A forum answer on C14 of a clostridial DUF1722 protein and what a helical minibinder needs around it

The residue I would look at first is C14, a small cysteine on a target helix with greasy V17 and L18 close by in sequence and charged residues all around. The target is a DUF1722 domain-containing protein from Clostridium novyi, and the binder is a 71-residue minibinder. Every structure and ranking here was computed, none was measured, and whether any of these designs really binds is unknown.

Target sequence: MLEVKDKEISAIKCTKVLNSIDLEDNKKNLIIKEQLEKYKYLVMERGLEFYTKLIERFTDSYDVIGFYEFIDEVLRENIKEKDFIKTFNEIWKDFNDEVTEAEHKQILKLINNDLDYKKVKEKLRKLAIKYHIKSMETSYYFYY

Starting binder sequence: MFEEIIEFLEELDGSGPSSEDKKAARRAYRYFRREFREQAKRNPDWSREELEEFFDEIEERMIEKAEKLMK

Co-folded model of the target and the binder:
């Protein structure tokens, strides 16, 4: 499962980089905009500063290779608890009106008791599928 | 795996018109090479044959693009 997604993600990055070589600038920017949305929470959980830099440098950029170089560099950074929790709160805005009170309490217990990022992400993944949370269905968040 | 093609691209950079696209191709090739190395490190239990097959395909497509850029 994770191995398959790592290969799929690597294939997507390399294919987009390859295809961008001879594309017009507006089409290069469309690639960046689409891919930026898929990576935003992964970048955000490494730090809001990285997310701010991502938006500032790449929203109007044509540098597809530079975009992926930046993403790759950020994703090698460690995740700090405070940044993970801030990112969770942003993600949870899309879940809050869909989940039951019991489901809400379950995930809060995971966050408040010996926080394990993998357990929280797995719970979010299951809830996103159950409730068809579109922002998460198109995101790479659960593949990292 | 990418040694022959990177040497080829370096020779082209020194000689070519339309150098903007050739520089982009060379930069892309360096990115692919880095990605291969990182994936191999990150997933030591992955099938090496699968990784090599994927990046061989990328190499073939790079050669095709480089040949078009020479025209």
């Amino acid at each position: 499962m994770l191995e398959v997604k790592d290969k799929e993600i690597s294939a997507i990055k390399c294919t987009k980089v390859l295809n961008s070589i001879d594309l017009e600038d507006n089409k290069k920017n469309l690639i960046i905009k689409e891919q930026l949305e898929k990576y935003k929470y992964l970048v955000m959980e490494r730090g809001l500063e990285f997310y701010t830099k991502l938006i500032e440098r790449f929203t109007d950029s044509y540098d597809v290779i530079g975009f992926y170089e930046f993403i790759d560099e950020v994703l090698r950074e460690n995740i700090k608890e405070k940044d993970f929790i801030k990112t969770f709160n942003e993600i949870w805005k899309d879940f809050n009106d869909e989940v039951t009170e019991a489901e809400h309490k379950q995930i809060l217990k995971l966050i408040n008791n010996d926080l394990d990022y993998k357990k929280v992400k797995e719970k979010l993944r299951k809830l996103a599928i159950k409730y068809h949370i579109k922002s998460m269905e198109t995101s790479y968040y659960f593949y990292y | 795996m990418f040694e022959e093609i990177i040497e080829f691209l370096e020779e082209l950079d020194g000689s070519g018109p339309s150098s903007e696209d050739k520089k982009a191709a060379r930069r892309a090739y360096r990115y692919f090479r880095r990605e291969f190395r990182e994936q191999a490190k990150r997933n030591p239990d992955w099938s090496r044959e699968e990784l090599e097959e994927f990046f061989d395909e990328i190499e073939e497509r790079m050669i095709e693009k480089a040949e078009k850029l020479m025209k």

In the starting model, helix 2 of the binder lies along the site. Its F32 touches the target's C14, V17 and L18, its Y31 reaches V17, Y68, E69 and D72, and its R27 pairs with the acids D63 and E69. Its E35 sits between the target's K13, an attractive neighbor, and D72, a repulsive one. Binder helix 3 adds F54, I58, R61, M62 and K65, which cover A11, C14, L18 and I21, with K65 also pairing with D22. Each step below changes the running best, and you can guess each result from the mutations before reading on.

Step 1 combined F32→L and M62→L, both at the interface, with D56→G on helix 3. The set ranked about level with the start, so the starting design stayed the running best. L32 kept C14 but lost V17 and L18, and L62 kept L18 but lost I21. Position 56 had no steady target contact either way. Leucine is still nonpolar, which may be why the thinner contacts cost so little.

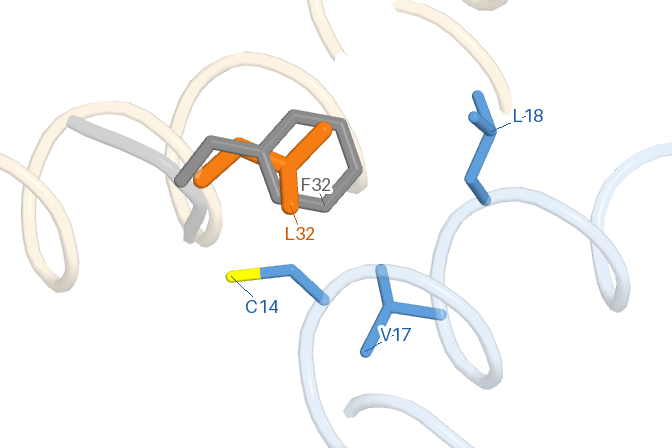
Close-up of F32→L, with the old side chain gray, the new one orange and the target's C14, V17 and L18 blue. Each close-up shows one of several predicted models, with close polar atoms joined by dashes; the description keeps to bonds found in a majority of the models.

Step 2 brought together A25→S, E35→K and R61→E. It is computed to be strongly unfavorable, and the starting design was kept. A25 had touched I21, E35 had paired with K13 and hydrogen-bonded to S10, and R61 had covered L18 and hydrogen-bonded to N19. The model could not place the variant reliably, so its new contacts can't be read, and the blame can't be divided among the three.

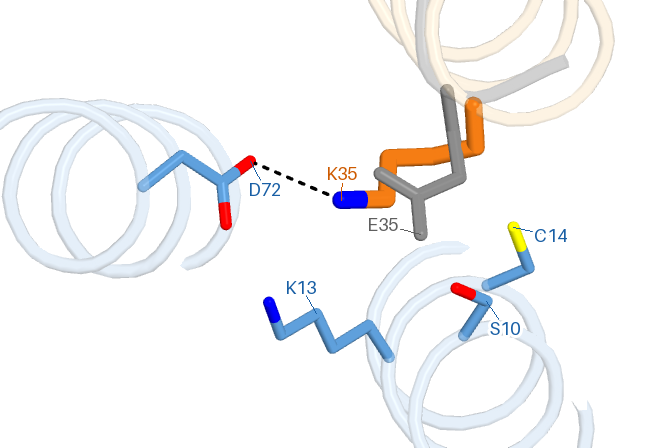
Close-up of E35→K, showing the target's S10, K13, C14 and D72.

Step 3 tried E35→K alone on the starting design. It ranked lower, though not drastically so, and was not carried forward. The old glutamate had K13 and S10 as partners and D72 as a like-charged neighbor. Lysine reverses both charge relationships, so simple electrostatics argues both ways. Without a trustworthy pose, the contacts don't settle it.

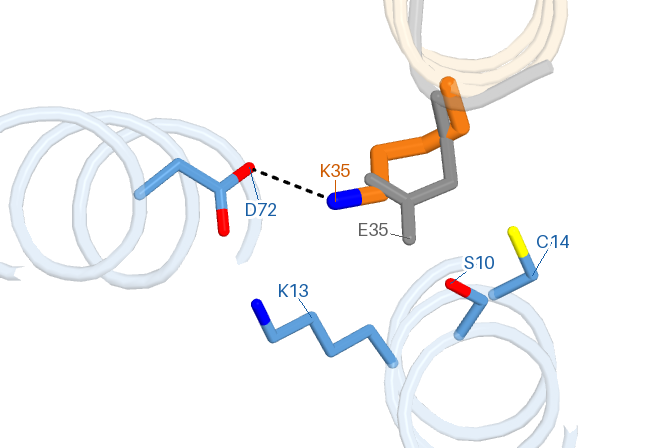
Close-up of E35→K on its own, with the target's S10, K13, C14 and D72.

Step 4 put A24→L on helix 2 together with I58→L and M62→L on helix 3. This trio ranked better and became the running best. A24 had only grazed I21 and I65, while L24 rested firmly on I21. L58 kept the C14 contact, and L62 held L18 but let go of I21. The larger nonpolar side chain at 24 probably helped, but the three mutations were never separated.

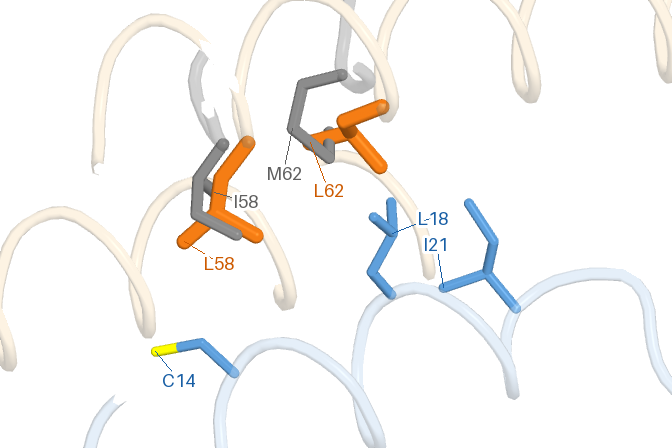
Close-up of M62→L and I58→L, with the target's C14, L18 and I21.

Step 5 returned to E35→K, now on the step 4 design. Here the mutation is computed to be favorable, and it was carried forward. K35 formed a salt bridge with the target's D72 and kept touching C14, at the price of sitting near the like-charged K13 and losing the bond to S10. Elsewhere, the binder's D45 gained contact with K5, and N43 lost its hydrogen bond to D6. Attraction to D72 is a plausible reason for the gain. The same mutation had ranked lower on the starting design, so its value depends on the surrounding sequence.

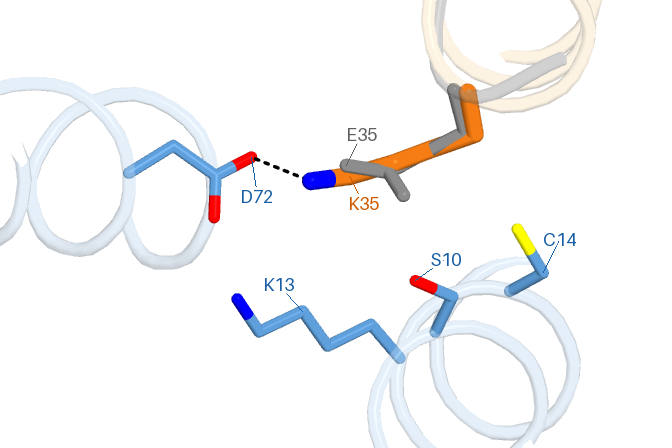
Close-up of E35→K in the later design, with the target's S10, K13, C14 and D72.

Step 6 was a single mutation, R61→F on helix 3. It ranked far lower, and the running best stood. R61 had been lying against the target's L18, a spot where an aromatic ring might look welcome. The variant had no dependable pose, so the contacts can't say why losing the arginine was predicted to hurt so much.

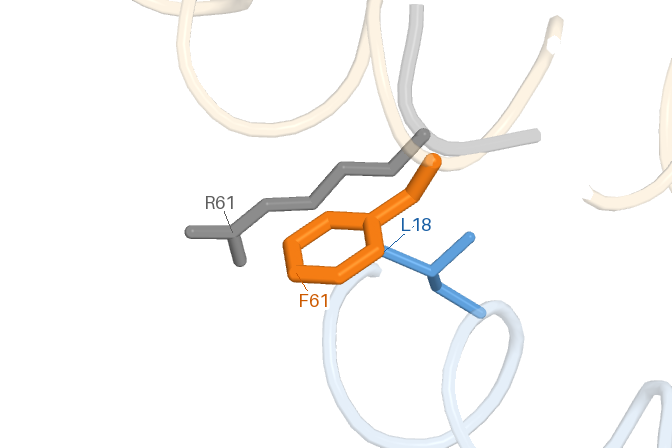
Close-up of R61→F laid onto the earlier design's pose, beside the target's L18.

Step 7 joined R34→H, K65→V and L69→D. The combination is computed to be highly unfavorable, and none of it was kept. Before the change, R34 paired with the target's E69, K65 paired with D22 and touched L18, and L69 also leaned on D22. Valine cannot form a salt bridge, and aspartate brings a negative charge toward D22, so weaker electrostatics is a fair guess. The pose was too uncertain to confirm it.

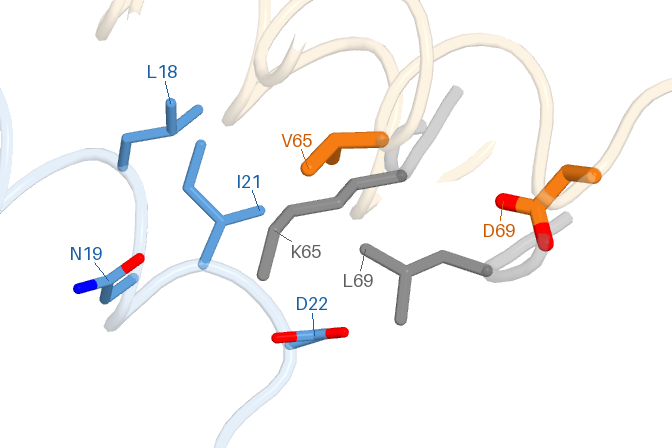
Close-up of K65→V and L69→D, with the target's L18, N19, I21 and D22.

Step 8 swapped L24→F, R27→F and L58→M. It ranked far worse, leaving the running best unchanged. L24 had covered I21, L58 had covered C14 and L18, and R27 had held the acids D63 and E69 while touching I65. Phenylalanine at 27 has no charge to offer those acids, which may be part of the loss. No reliable pose was available to show what the other two did.

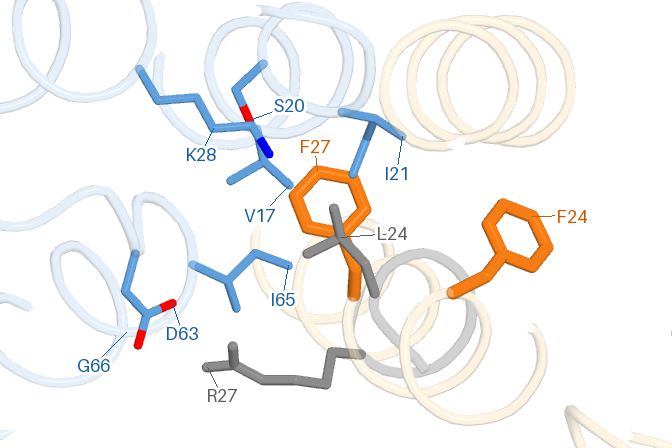
Close-up of R27→F and L24→F laid onto the earlier pose, near the target's I21, D63, I65 and G66.

Step 9 paired two loop-side mutations, P17→V and D45→G, with A25→F in helix 2. The set ranked higher and became the running best. F25 gained contact with the target's I21, where A25 had no steady contact in the previous design. D45 had touched K5 and K7, and G45 instead made a hydrogen bond to K7 through its own backbone. Position 17 stayed away from the target. N43 regained its bond to D6 while R42 lost its salt bridge there. More nonpolar surface at 25 is a likely contributor, not a proven one.

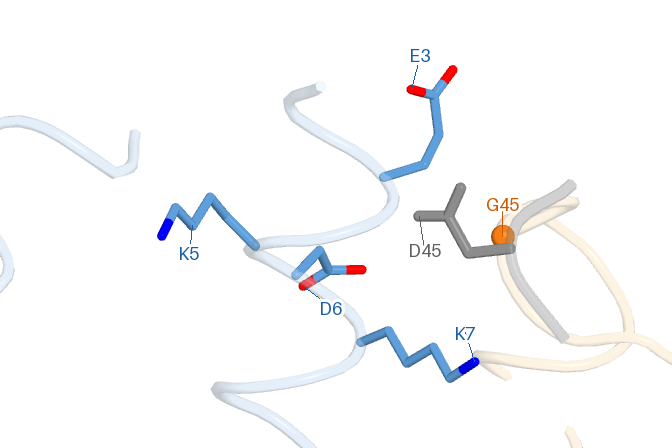
Close-up of D45→G, with the target's E3, K5, D6 and K7.

Step 10 changed R27→Q, P44→V and K65→G. It is computed to be very unfavorable, so the step 9 design was retained. Q27 lost both acidic partners and only grazed I65, V44 lost E3, and G65 lost L18 and D22 altogether. Bonds from Q39 and N43 to D6 went too. Removing two positive charges from a site edged with acids probably hurt, though P44→V is mixed in.

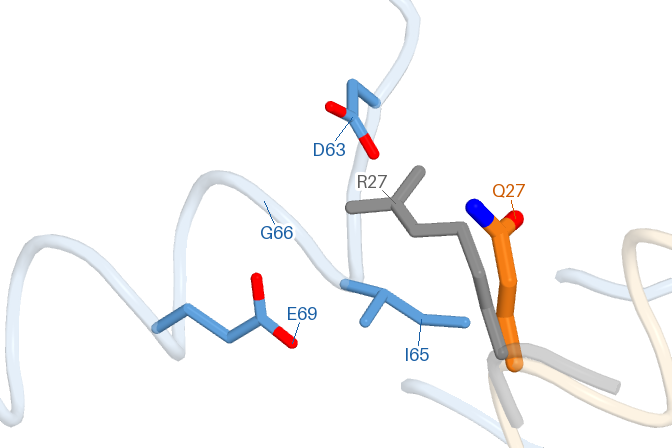
Close-up of R27→Q, with the target's D63, I65, G66 and E69.

Step 11 tested K35→R, N43→V and R61→Y. It ranked worse and was set aside. R35 did what K35 had done and added a hydrogen bond to S10. V43, however, lost E3 and D6, and Y61 kept L18 but not the bond to N19. Putting nonpolar valine where asparagine had polar partners is a reasonable suspect, but the trio can't be untangled.

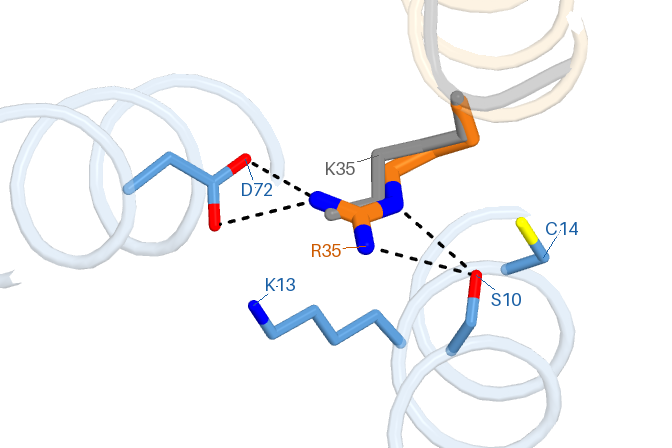
Close-up of K35→R, with the target's S10, K13, C14 and D72.

Step 12 made Y31→F, F32→Y and R42→K. The result ranked far lower, and the running best was kept. F31 gave up the hydrogen bond to D72 but gained K13 and C14. Y32 lost V17 and L18 and only brushed C14, while K42 gained a salt bridge with D6. A polar hydroxyl may suit the greasy patch under position 32 poorly, although three changes arrived at once.

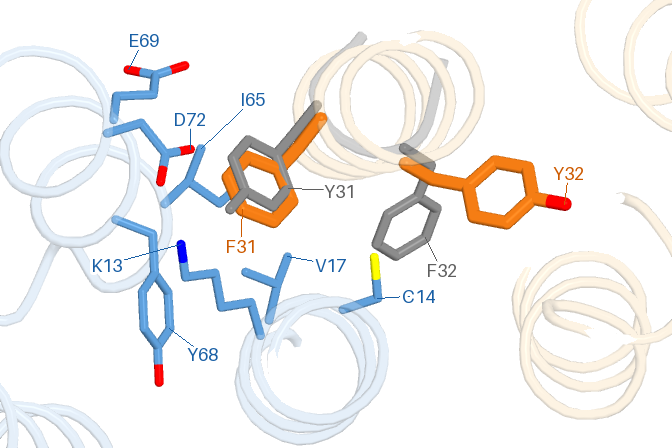
Close-up of Y31→F and F32→Y, with the target's K13, C14, V17, I65, Y68, E69 and D72.

Step 13 kept Y31 and tried F32→Y with E38→F and L62→A. This too is computed to be strongly unfavorable, and it was dropped. Y32 hydrogen-bonded to the backbone of C14 but again lost V17 and L18. F38 found no steady contact, and A62 still reached L18. F54 and F55 both came away from C14. The smaller nonpolar contact around C14 and L18 fits the drop, without singling out one mutation.

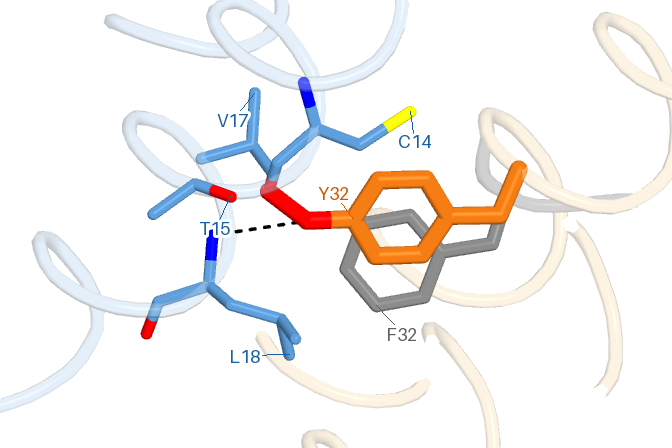
Close-up of F32→Y, with the target's C14, T15, V17 and L18.

Step 14 was F55→W alone. It ranked lower, and the running best did not change. F55 had rested on C14, and W55 had no steady target contact. R42 gained a salt bridge with D6 and W46 gained A11, but N43 lost its bond to D6. The bulkier ring may simply not fit beside C14.

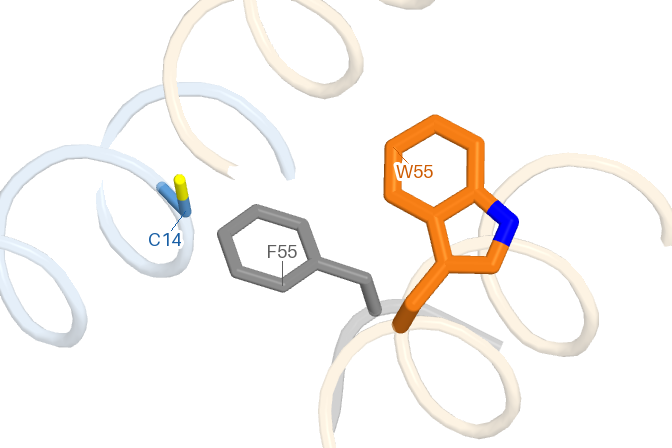
Close-up of F55→W beside the target's C14.

Step 15 mixed L24→F, K35→R and K65→F. The trio ranked far worse and was not adopted. F24 touched I21 and I65, and R35 again kept D72 and gained S10. F65 met I21 but lost L18 and the salt bridge with D22, and F25 slipped off I21. Losing the charge opposite D22 is a plausible cause, still tangled with the other changes.

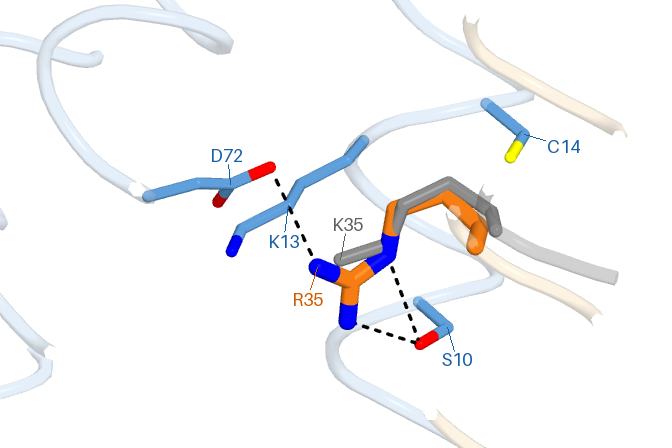
Close-up of K35→R in this combination, with the target's S10, K13, C14 and D72.

Step 16 was L62→Y alone. It ranked better and became the running best. Y62 touched L18, just as L62 had. Around it, Y31 gained K13, K65 gained I21 and R42 gained a salt bridge with D6, while N43 and G45 lost their hydrogen bonds to D6 and K7. The larger aromatic surface over L18 may explain the gain, though the direct contact list hardly changed.

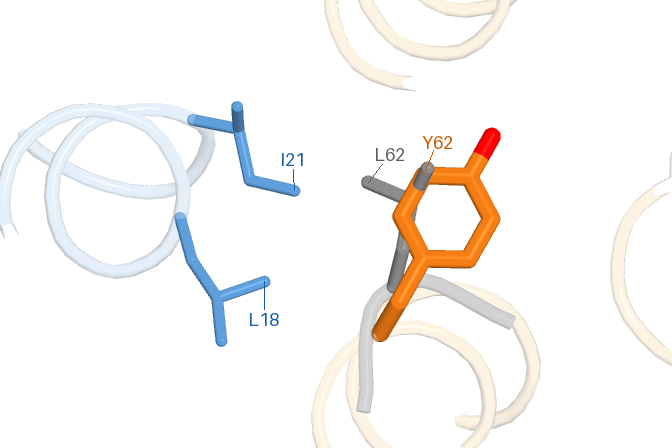
Close-up of L62→Y, with the target's L18 and I21.

Step 17 isolated Y31→F. It ranked roughly even with the running best, which stayed in place. F31 lost the hydrogen bond to D72 and contact with E69, but gained C14 and I65 while keeping K13, V17 and Y68. The added nonpolar contact probably offset the lost polar one.

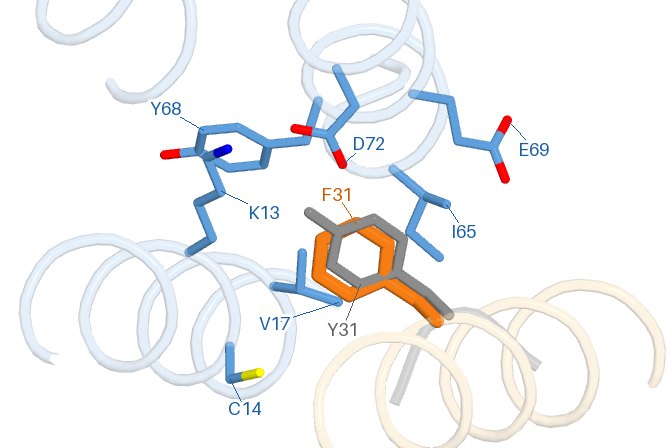
Close-up of Y31→F, with the target's K13, C14, V17, I65, Y68, E69 and D72.

Step 18 combined K35→A, F55→Y and K65→E. It is computed to be deeply unfavorable, and the running best remained. A35 and Y55 had no steady target contact, and E65 only skimmed L18. The whole pose shifted, with R61 gaining a bond to T15 while Q39 lost D6 and S10. Glutamate brings a negative charge toward D22, a likely penalty, but the shift and the other mutations blur the cause.

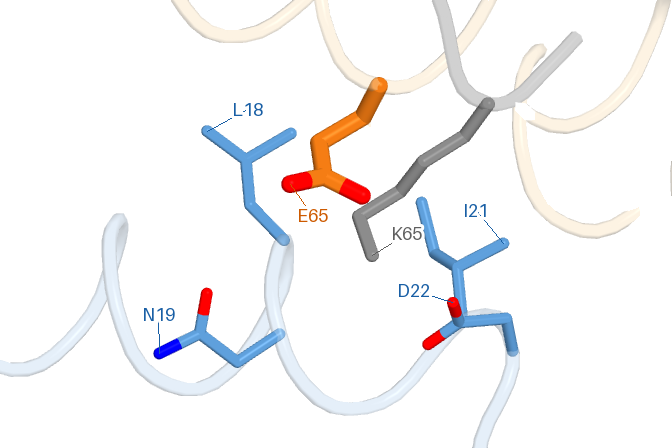
Close-up of K65→E, with the target's L18, N19, I21 and D22.

The best design overall is the one from step 16, predicted to rank far better than the start.

Final binder sequence: MFEEIIEFLEELDGSGVSSEDKKLFRRAYRYFRRKFREQAKRNPGWSREELEEFFDELEERYIEKAEKLMK

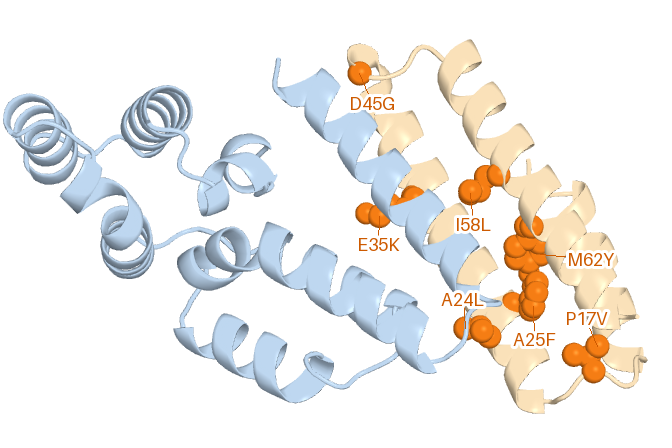
The whole final complex, with the target pale blue, the binder pale orange and the side chains that differ from the start as orange spheres.

So what does this target want? Around C14, V17, L18 and I21, the predictions favor nonpolar and aromatic side chains of the right size. F32 should probably stay nonpolar, since leucine was tolerated in a set while tyrosine appeared only in sets that fell far. F55 is better supported, because tryptophan alone ranked lower. Leucine at 24 and 58 and phenylalanine at 25 came in with favorable sets, so their individual shares are unknown. Tyrosine at 62 has direct support as a single mutation. At 31 an aromatic ring seems to be enough, with or without the hydroxyl.

Around that patch, the predictions favor positive charge facing the target's acids. K35 suits D72, but only in the improved background. Arginine there kept the salt bridge, yet was tried only in sets that ranked lower. R27 facing D63 and E69, and K65 facing D22, look worth keeping: every set that replaced either one fell far, though never as a lone change. R61 has firmer support, since phenylalanine alone was strongly unfavorable, and the sets with glutamate or tyrosine also ranked lower. Near D6, polar or positive residues such as Q39, N43 and R42 seem to share the work, with partners changing from model to model.

What to avoid, then, is negative charge near D22, uncharged replacements at 27 and 65, and a bulkier ring at 55. It also pays to retest a failed mutation after the background improves, as position 35 showed.